Tuning a minibinder against a Halalkalicoccus DUF7344 protein

The starting design is an 88-residue helical minibinder that lays its first two helices against a DUF7344 domain-containing protein from Halalkalicoccus. All structures and binding effects here are computed predictions, not measurements.

Target: MSERSAPLDADGPNPDQHPASAPLDRVFDILATEYRRQVVVRLDRETGTLPFETLVTSVTAMRTGLEPAALEETDREPTRIALYHSHLPKLVDTGVVEFDRETGTVAPGPRLDVVAASLEAVEKLHAS

Starting binder: DDDDDEDDDDEAREEARFTMRLLYAFLQVILEEAIKRRKNGELSKEKLREIYDIFRAMYERYAPPGISPELRRLFERAFRRFEEAIAQ

Structure prediction before any mutation:
Amino acid sequence: MSERSAPLDADGPNPDQHPASAPLDRVFDILATEYRRQVVVRLDRETGTLPFETLVTSVTAMRTGLEPAALEETDREPTRIALYHSHLPKLVDTGVVEFDRETGTVAPGPRLDVVAASLEAVEKLHAS
Amino acid sequence: DDDDDEDDDDEAREEARFTMRLLYAFLQVILEEAIKRRKNGELSKEKLREIYDIFRAMYERYAPPGISPELRRLFERAFRRFEEAIAQ
């Protein structure tokens, strides 16, 4: 168990004023990127932990409109690179997703359902 | 009662606070767009009510005892704006 004396960052400004970035910047970042929306939708659809490669396949299928069985590695590779190096790290930083690189697994974070609900609201904004 | 027994409750409270701030940020962005689209005839009252219901349900789920009075007032103001727009 970690046993720290209380370093008093709490004596200064409130140490839980995170996120340090403005919340509106976080909202725009999440909403602006289709990859991140597709990750949220996939994890919200069927709750629980899934292999990273399963997520790659699912997002690739969403993006291409192809069945998973029809996908080739050339279809998946751009998605894998984008998720691994950019989008999953950002979703982890915001608490939306948990990504364990050692086991290669992805799971919903504590904020995934708020983001998923907000995306449903966005879809309703644009429904005609 | 001890710090050990209460550490999980404190972490849950912190997570709820972060979640509520994120929810408010989404609410503000979506509220402004929803009102704009409603005024332009691009969003029905029924869709506006559905969006309101989504945020209301999330607020009630994540508004633990101890939400700051300031944040609570911000949510209440946003919900009143929603309700007024629905009533129009």
């Amino acid at each position: 168990m970690s046993e720290r004396s209380a370093p008093l960052d709490a004596d200064g400004p409130n140490p839980d004023q995170h996120p340090a970035s403005a919340p509106l910047d976080r909202v725009f970042d999440i909403l602006a990127t289709e990859y991140r929306r597709q990750v949220v939708v996939r994890l919200d659809r069927e709750t629980g932990t899934l292999p990273f490669e399963t997520l790659v396949t699912s997002v690739t299928a969403m993006r291409t409109g192809l069945e998973p069985a029809a996908l080739e590695e050339t279809d998946r590779e751009p998605t894998r690179i984008a998720l691994y190096h950019s989008h999953l790290p950002k979703l982890v930083d915001t608490g939306v997703v948990e990504f364990d690189r050692e086991t290669g697994t992805v799971a919903p974070g504590p904020r995934l359902d708020v983001v998923a609900a907000s995306l449903e609201a966005v879809e309703k904004l644009h429904a005609s | 009662d001890d710090d050990d027994d209460e550490d999980d409750d404190d972490e849950a409270r912190e997570e709820a606070r972060f979640t509520m701030r994120l929810l408010y940020a989404f609410l503000q962005v979506i509220l402004e767009e929803a009102i704009k689209r409603r005024k332009n005839g691009e969003l029905s009252k029924e869709k506006l009510r559905e969006i309101y219901d989504i945020f209301r349900a999330m607020y009630e789920r994540y508004a633990p005892p101890g939400i700051s009075p300031e944040l609570r007032r911000l949510f209440e103001r946003a919900f009143r704006r929603f309700e007024e727009a629905i009533a129009q």

Most contacts fall on the target helix running from Asp113 to Ala127. Binder Phe26, Ile30, Ile51, Ile54, Phe55 and Met58 cover its largely nonpolar face, and Phe26 also reaches target Val27, Ile30 and Leu31. Binder Glu15, Glu50 and Arg61 form salt bridges with target Arg111, Lys124 and Asp113, respectively. Each trial mutates the incumbent, meaning the best binder so far.

Trial 1 is p.Phe18Met + p.Gln88Ala. All told, this variant is predicted to bind more strongly, and it becomes the incumbent. In helix 1, Met18 lies against target Arg111 just as phenylalanine did, while the terminal residue 88 stays off the target. Flexible methionine may fit the arginine's aliphatic stem better, but the contacts don't explain the gain or say which mutation earns it.

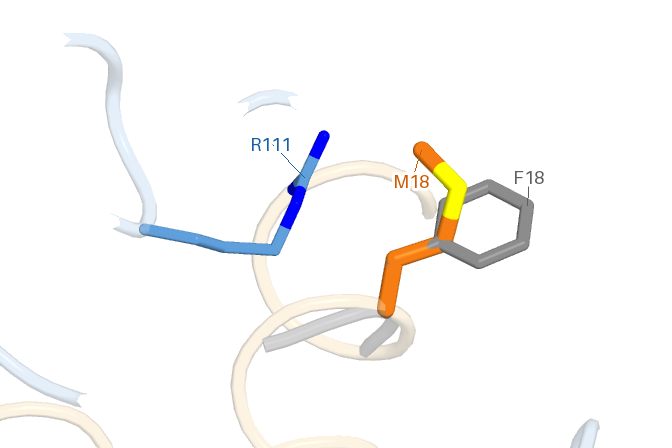
p.Phe18Met beside target Arg111, with the old side chain gray, the new one orange and target residues blue. Here and below, any dashes link polar atoms that lie close in one sampled model; only those that persist from model to model count as bonds in the text.

Trial 2 is p.Arg21Glu + p.Phe26Met, with no real predicted consequence for complex formation, so the incumbent stays. Neither residue at 21 holds a target contact. Met26 keeps target Val27, Val115 and Ser118 and trades target Ile30 for Leu31, suggesting that this hydrophobic patch doesn't require an aromatic ring.

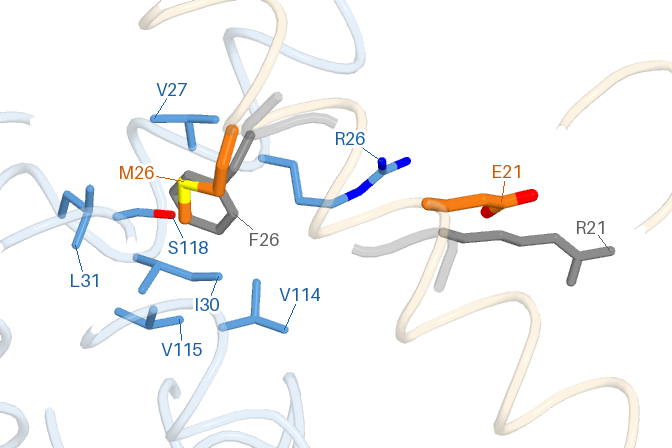
p.Arg21Glu + p.Phe26Met, with target Val27, Ile30, Leu31, Val115 and Ser118.

With p.Ile51Tyr + p.Leu74Asp, in trial 3, the binder is expected to grip far worse and has no reliable placement on the target. Ile51, in helix 2, sat against target Ala121, Lys124 and Leu125, where tyrosine may be too bulky. Leu74 had no lasting target contact, but aspartate there could destabilize helix 3.

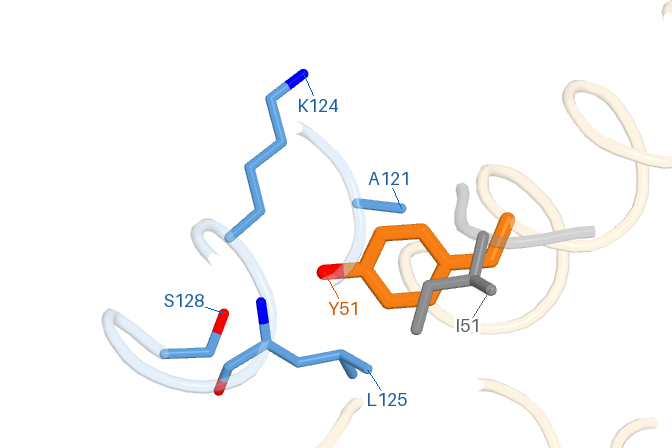
p.Ile51Tyr near target Ala121, Lys124 and Leu125.

In trial 4, under p.Ile30Met + p.Ile51Arg, predicted binding is severely impaired, with no trustworthy docking. Both isoleucines covered target Ala121 and Leu125. Arginine would bring a positive charge to that greasy surface, next to target Lys124, though the methionine could also contribute.

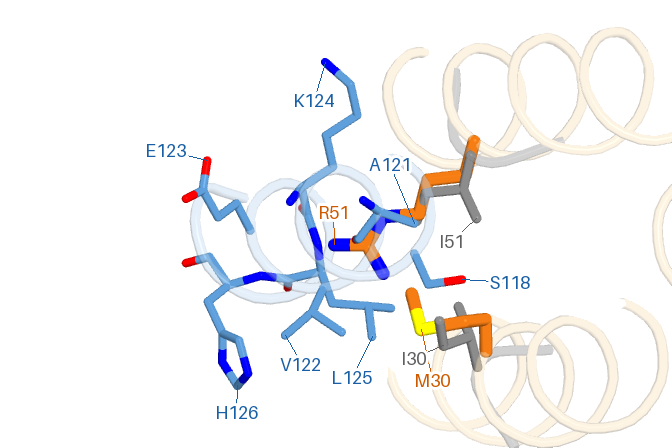
p.Ile30Met + p.Ile51Arg superposed on the incumbent's pose, with target Ala121, Val122, Lys124 and Leu125.

Trial 5, p.Phe26Ile + p.Gln28Lys + p.Ala34Asn, appears highly detrimental to modelled binding, and the complex can't be placed with confidence. Isoleucine may lack the reach that phenylalanine and methionine have between target Val27 and Val115. Gln28 was off the interface and Ala34 only grazed target Leu125, but asparagine is a poor helix former, so the cause is uncertain.

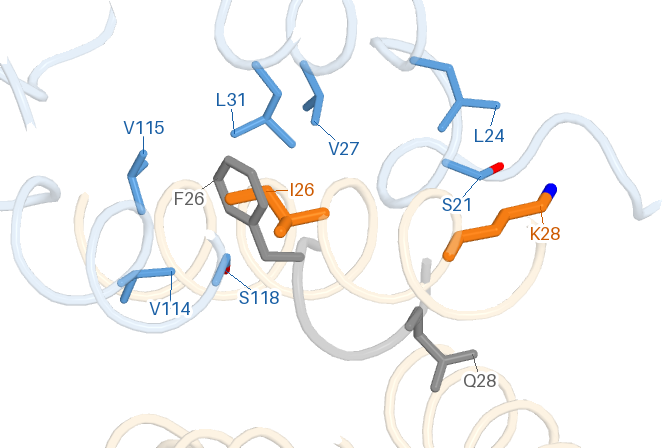
p.Phe26Ile + p.Gln28Lys, with target Val27, Leu31, Val115 and Ser118.

Trial 6 gives the p.Glu42Leu + p.Arg61Lys variant, which is predicted to bind no differently and is not kept. Loop residue 42 makes no consistent contact in either form. Lys61 retains arginine's salt bridge to target Asp113, so either positive side chain seems to serve.

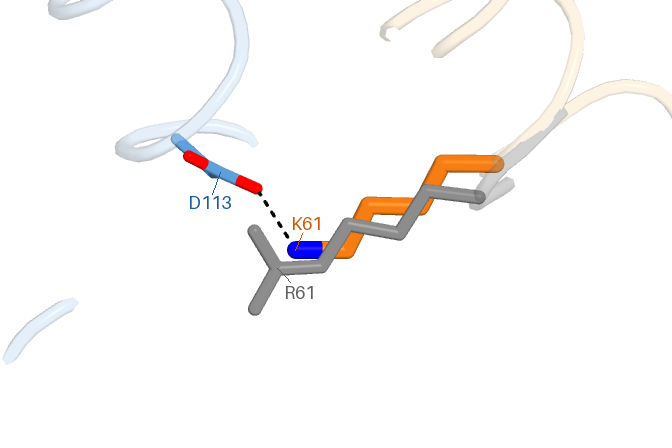
p.Arg61Lys beside target Asp113.

For trial 7, p.Arg21Glu + p.Tyr24Leu + p.Val29Pro, the computed consequence is negligible, and the incumbent stands. Binder positions 21 and 24 remain off the target. Pro29 meets target Leu24 and Phe28 where valine met Val27, while binder Phe55 loses target Ser118 and binder Met58 loses Val114. Proline usually disturbs a helix, so the new packing may be offsetting a cost.

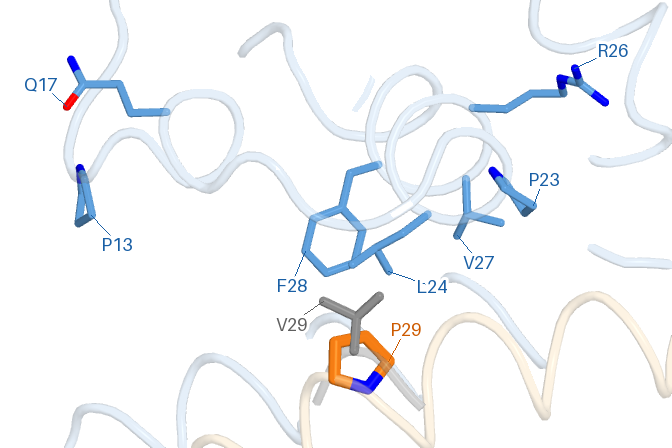
p.Val29Pro with target Leu24, Val27 and Phe28.

With p.Leu22Val + p.Ile30Met + p.Glu50Phe, in trial 8, the predicted grip is much worse. Val22 still touches target Arg111. Met30 keeps target Ala121, Val122 and Leu125 but drops Ser118, and Phe50 leans on target Lys124 without glutamate's salt bridge. Smaller contacts come and go elsewhere. Met30 has now appeared in two heavy losses, which makes its shape suspect without isolating it.

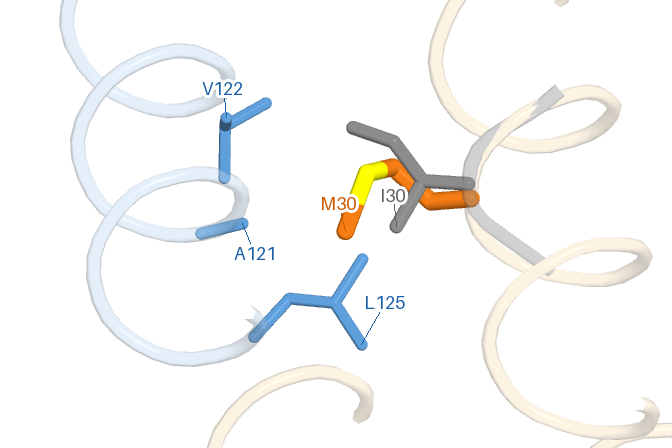
p.Ile30Met against target Ala121, Val122 and Leu125.

In trial 9, under p.Arg37Tyr + p.Ile54Met, modelled binding is badly impaired. Arg37, in helix 1, lay on target Leu125 and hydrogen-bonded to its backbone, whereas tyrosine only brushes Leu125 and His126. Met54 keeps target Ala117, Glu120 and Lys124 but loses Ala121. The binder shifts, and its Ile30 and Glu33 leave Leu125, suggesting that this end of the interface has loosened.

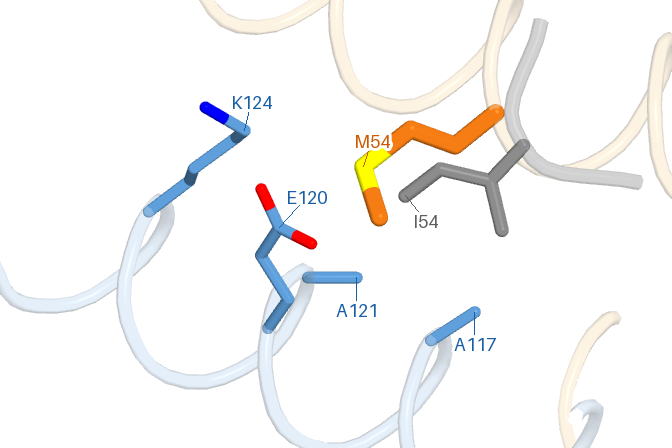
p.Ile54Met with target Ala117, Glu120, Ala121 and Lys124.

Trial 10, p.Arg21Lys + p.Leu22Glu + p.Lys47Arg, appears very detrimental in the prediction. Lys21 stays off the target. Glu22 gains salt bridges to target Arg26 and Arg111, and Arg47 hydrogen-bonds to the target Ser128 backbone while still near the like-charged Lys124. However, the binder moves, with its Met18, Phe26 and Val29 losing target Arg111, Val115 and Val27, respectively. The new polar bonds probably don't repay the lost packing.

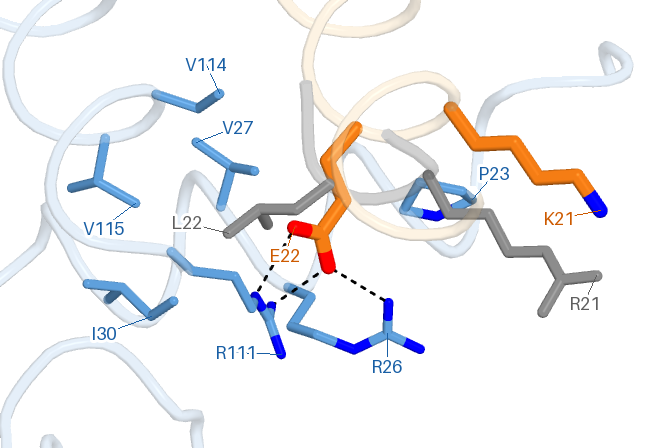
p.Arg21Lys + p.Leu22Glu, with target Pro23, Arg26 and Arg111.

Trial 11 is p.Leu22Met + p.Glu42Leu + p.Tyr62His. This variant is predicted to bind more strongly, and all three mutations join the incumbent. Leucine at 22 reached only target Arg111, while methionine also meets target Ile30 and Val96. Leu42 grazes target Leu125. His62 keeps tyrosine's hydrogen bond to target Asp113 and its packing on Val114, though it no longer packs on Asp113. Met22's longer hydrophobic reach is a plausible explanation, but it isn't tested alone.

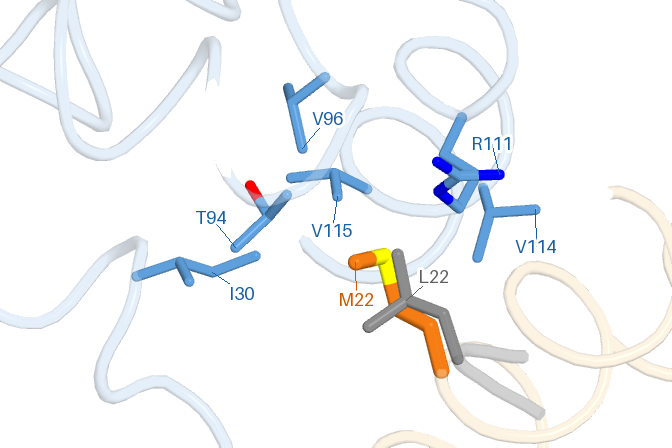
p.Leu22Met with target Ile30, Val96 and Arg111.

For trial 12, p.Asp3Leu + p.Ala25Gly + p.Pro64Ala, complex formation is computed to be essentially unchanged, so nothing carries forward. Binder positions 3 and 64 are off the interface. Gly25 gives up alanine's contact with target Val27, while binder Met22 loses target Val96 and binder Phe55 loses Ser118. None of these contacts seems indispensable.

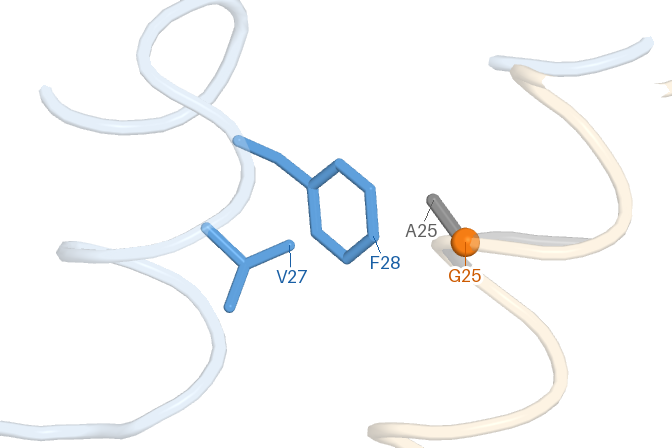
p.Ala25Gly near target Val27 and Phe28.

With p.Arg37Glu + p.Leu43Tyr + p.Met58Ile, in trial 13, the binder is expected to grip much worse. Glu37 abandons arginine's packing on target Leu125 and its hydrogen bond, which in this incumbent goes to His126. Tyr43 stays on Leu125 and adds a bond to its backbone, and Ile58 keeps target Asp113, Val114 and Ala117. Binder Ile30 also comes off Ala121 and Leu125, so poorer seating at this end is a reasonable guess.

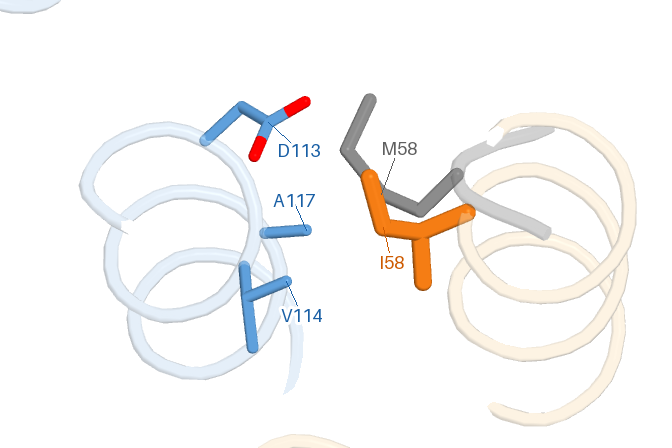
p.Met58Ile against target Asp113, Val114 and Ala117.

In trial 14, under p.Ile30Gln + p.Leu42His + p.Ile51Asn, predicted binding is drastically impaired, and no dependable pose emerges. Leu42 was only marginally involved, but both isoleucines covered target Ala121 and Leu125. Amides there would probably have to shed water without finding good hydrogen-bond partners.

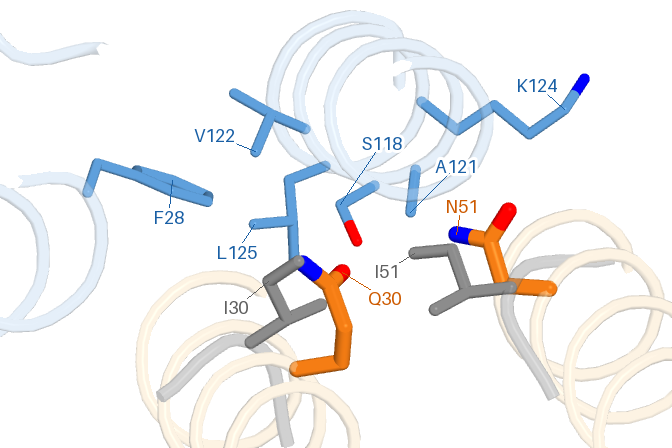
p.Ile30Gln + p.Ile51Asn superposed on the incumbent's pose, with target Ala121, Val122 and Leu125.

Trial 15, p.Ile30Val + p.Lys47Asn + p.Glu50Asn, appears inconsequential for modelled binding and is not adopted. Val30 keeps only target Leu125, losing Ser118, Ala121 and Val122. Asn47 removes a like charge from beside target Lys124 and bonds to the Ala127 backbone, while Asn50 touches Lys124 without a salt bridge. These effects may cancel. Valine sheds more contacts than methionine did, so a compact, beta-branched shape may be what matters at 30.

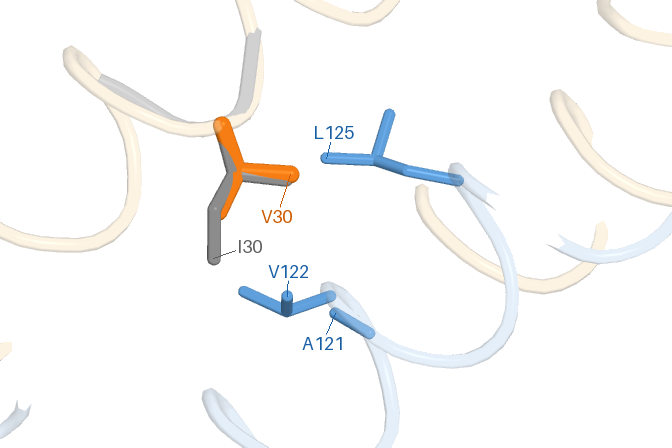
p.Ile30Val with target Ala121, Val122 and Leu125.

Trial 16 makes p.Asp9Ala + p.Ala25Gly + p.Arg61Lys, a variant predicted to bind much like the incumbent, which stays. Residue 9 has no stable target contact, Gly25 just skims target Val27, and Lys61 again pairs with target Asp113. The charge at 61 is preserved, and little packing seems to be lost at 25.

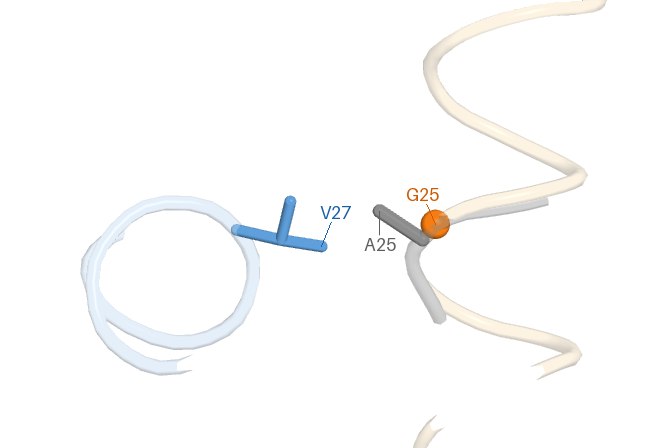
p.Ala25Gly beside target Val27.

For trial 17, p.Ala25Gly + p.Arg37Gln + p.Phe55His, the predicted consequence is no appreciable difference, leaving the incumbent in place. Gly25 leaves target Val27, and His55 only brushes target Ser118 and Ala121, where phenylalanine packed. Gln37 lies on target Leu125 and His126 and bonds to the latter's backbone. It can donate a hydrogen bond here as arginine does, which glutamate cannot and tyrosine did not, perhaps explaining the tolerance.

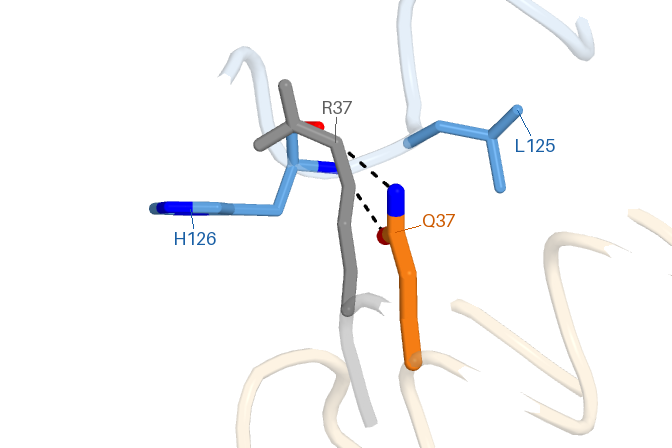
p.Arg37Gln with target Leu125 and His126.

With p.Leu42Glu + p.Lys47Leu + p.Arg72Ile, in trial 18, the modelled grip is about the same, and the mutations are not kept. Glu42 grazes target Leu125 and Ser128, and residue 72 stays off the target. Leu47 replaces the like-charge approach to target Lys124 with packing on Lys124 and Ala127, so that repulsion probably costs little.

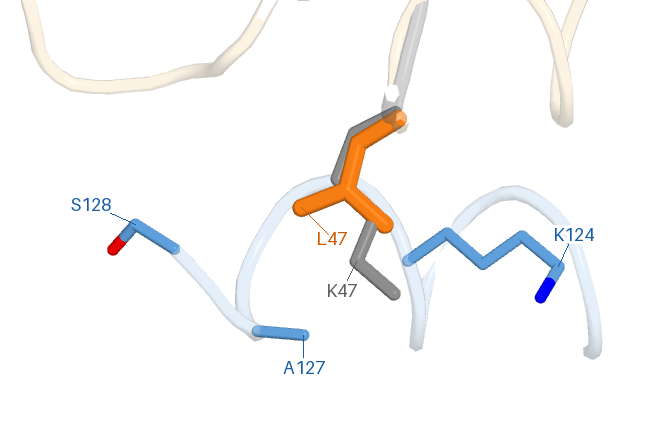
p.Lys47Leu near target Lys124, Ala127 and Ser128.

The best design is the one from trial 11, carrying p.Phe18Met + p.Leu22Met + p.Glu42Leu + p.Tyr62His + p.Gln88Ala. It is predicted to bind far better than the start, with a confidently modelled interface.

Final binder: DDDDDEDDDDEAREEARMTMRMLYAFLQVILEEAIKRRKNGLLSKEKLREIYDIFRAMYERHAPPGISPELRRLFERAFRRFEEAIAA

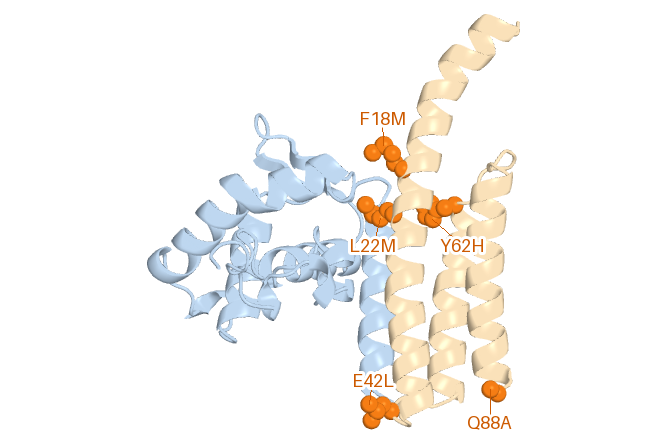
The final complex, with the target pale blue, the binder pale orange and side chains that differ from the start as orange spheres.

Every trial combines mutations, so individual preferences are inferences. The predictions favor compact, branched hydrophobes over target Ala121 and Leu125: isoleucine at binder 51 and 54, and isoleucine or valine at 30. Binder 26 suits phenylalanine or methionine, reaching target Val27 and Val115. Methionines at binder 18 and 22 suit the area around target Arg111, with Met22 extending to target Ile30 and Val96.

At the edges, the predictions favor arginine or glutamine at binder 37, bonding near target His126. Opposite target Asp113, they accept arginine or lysine at binder 61, with histidine or tyrosine hydrogen-bonding from 62. Binder 25, 42 and 47 look permissive. They argue against polar or longer side chains at 30 and 51, isoleucine at 26, tyrosine or glutamate at 37, and trading hydrophobic packing at 22 for salt bridges.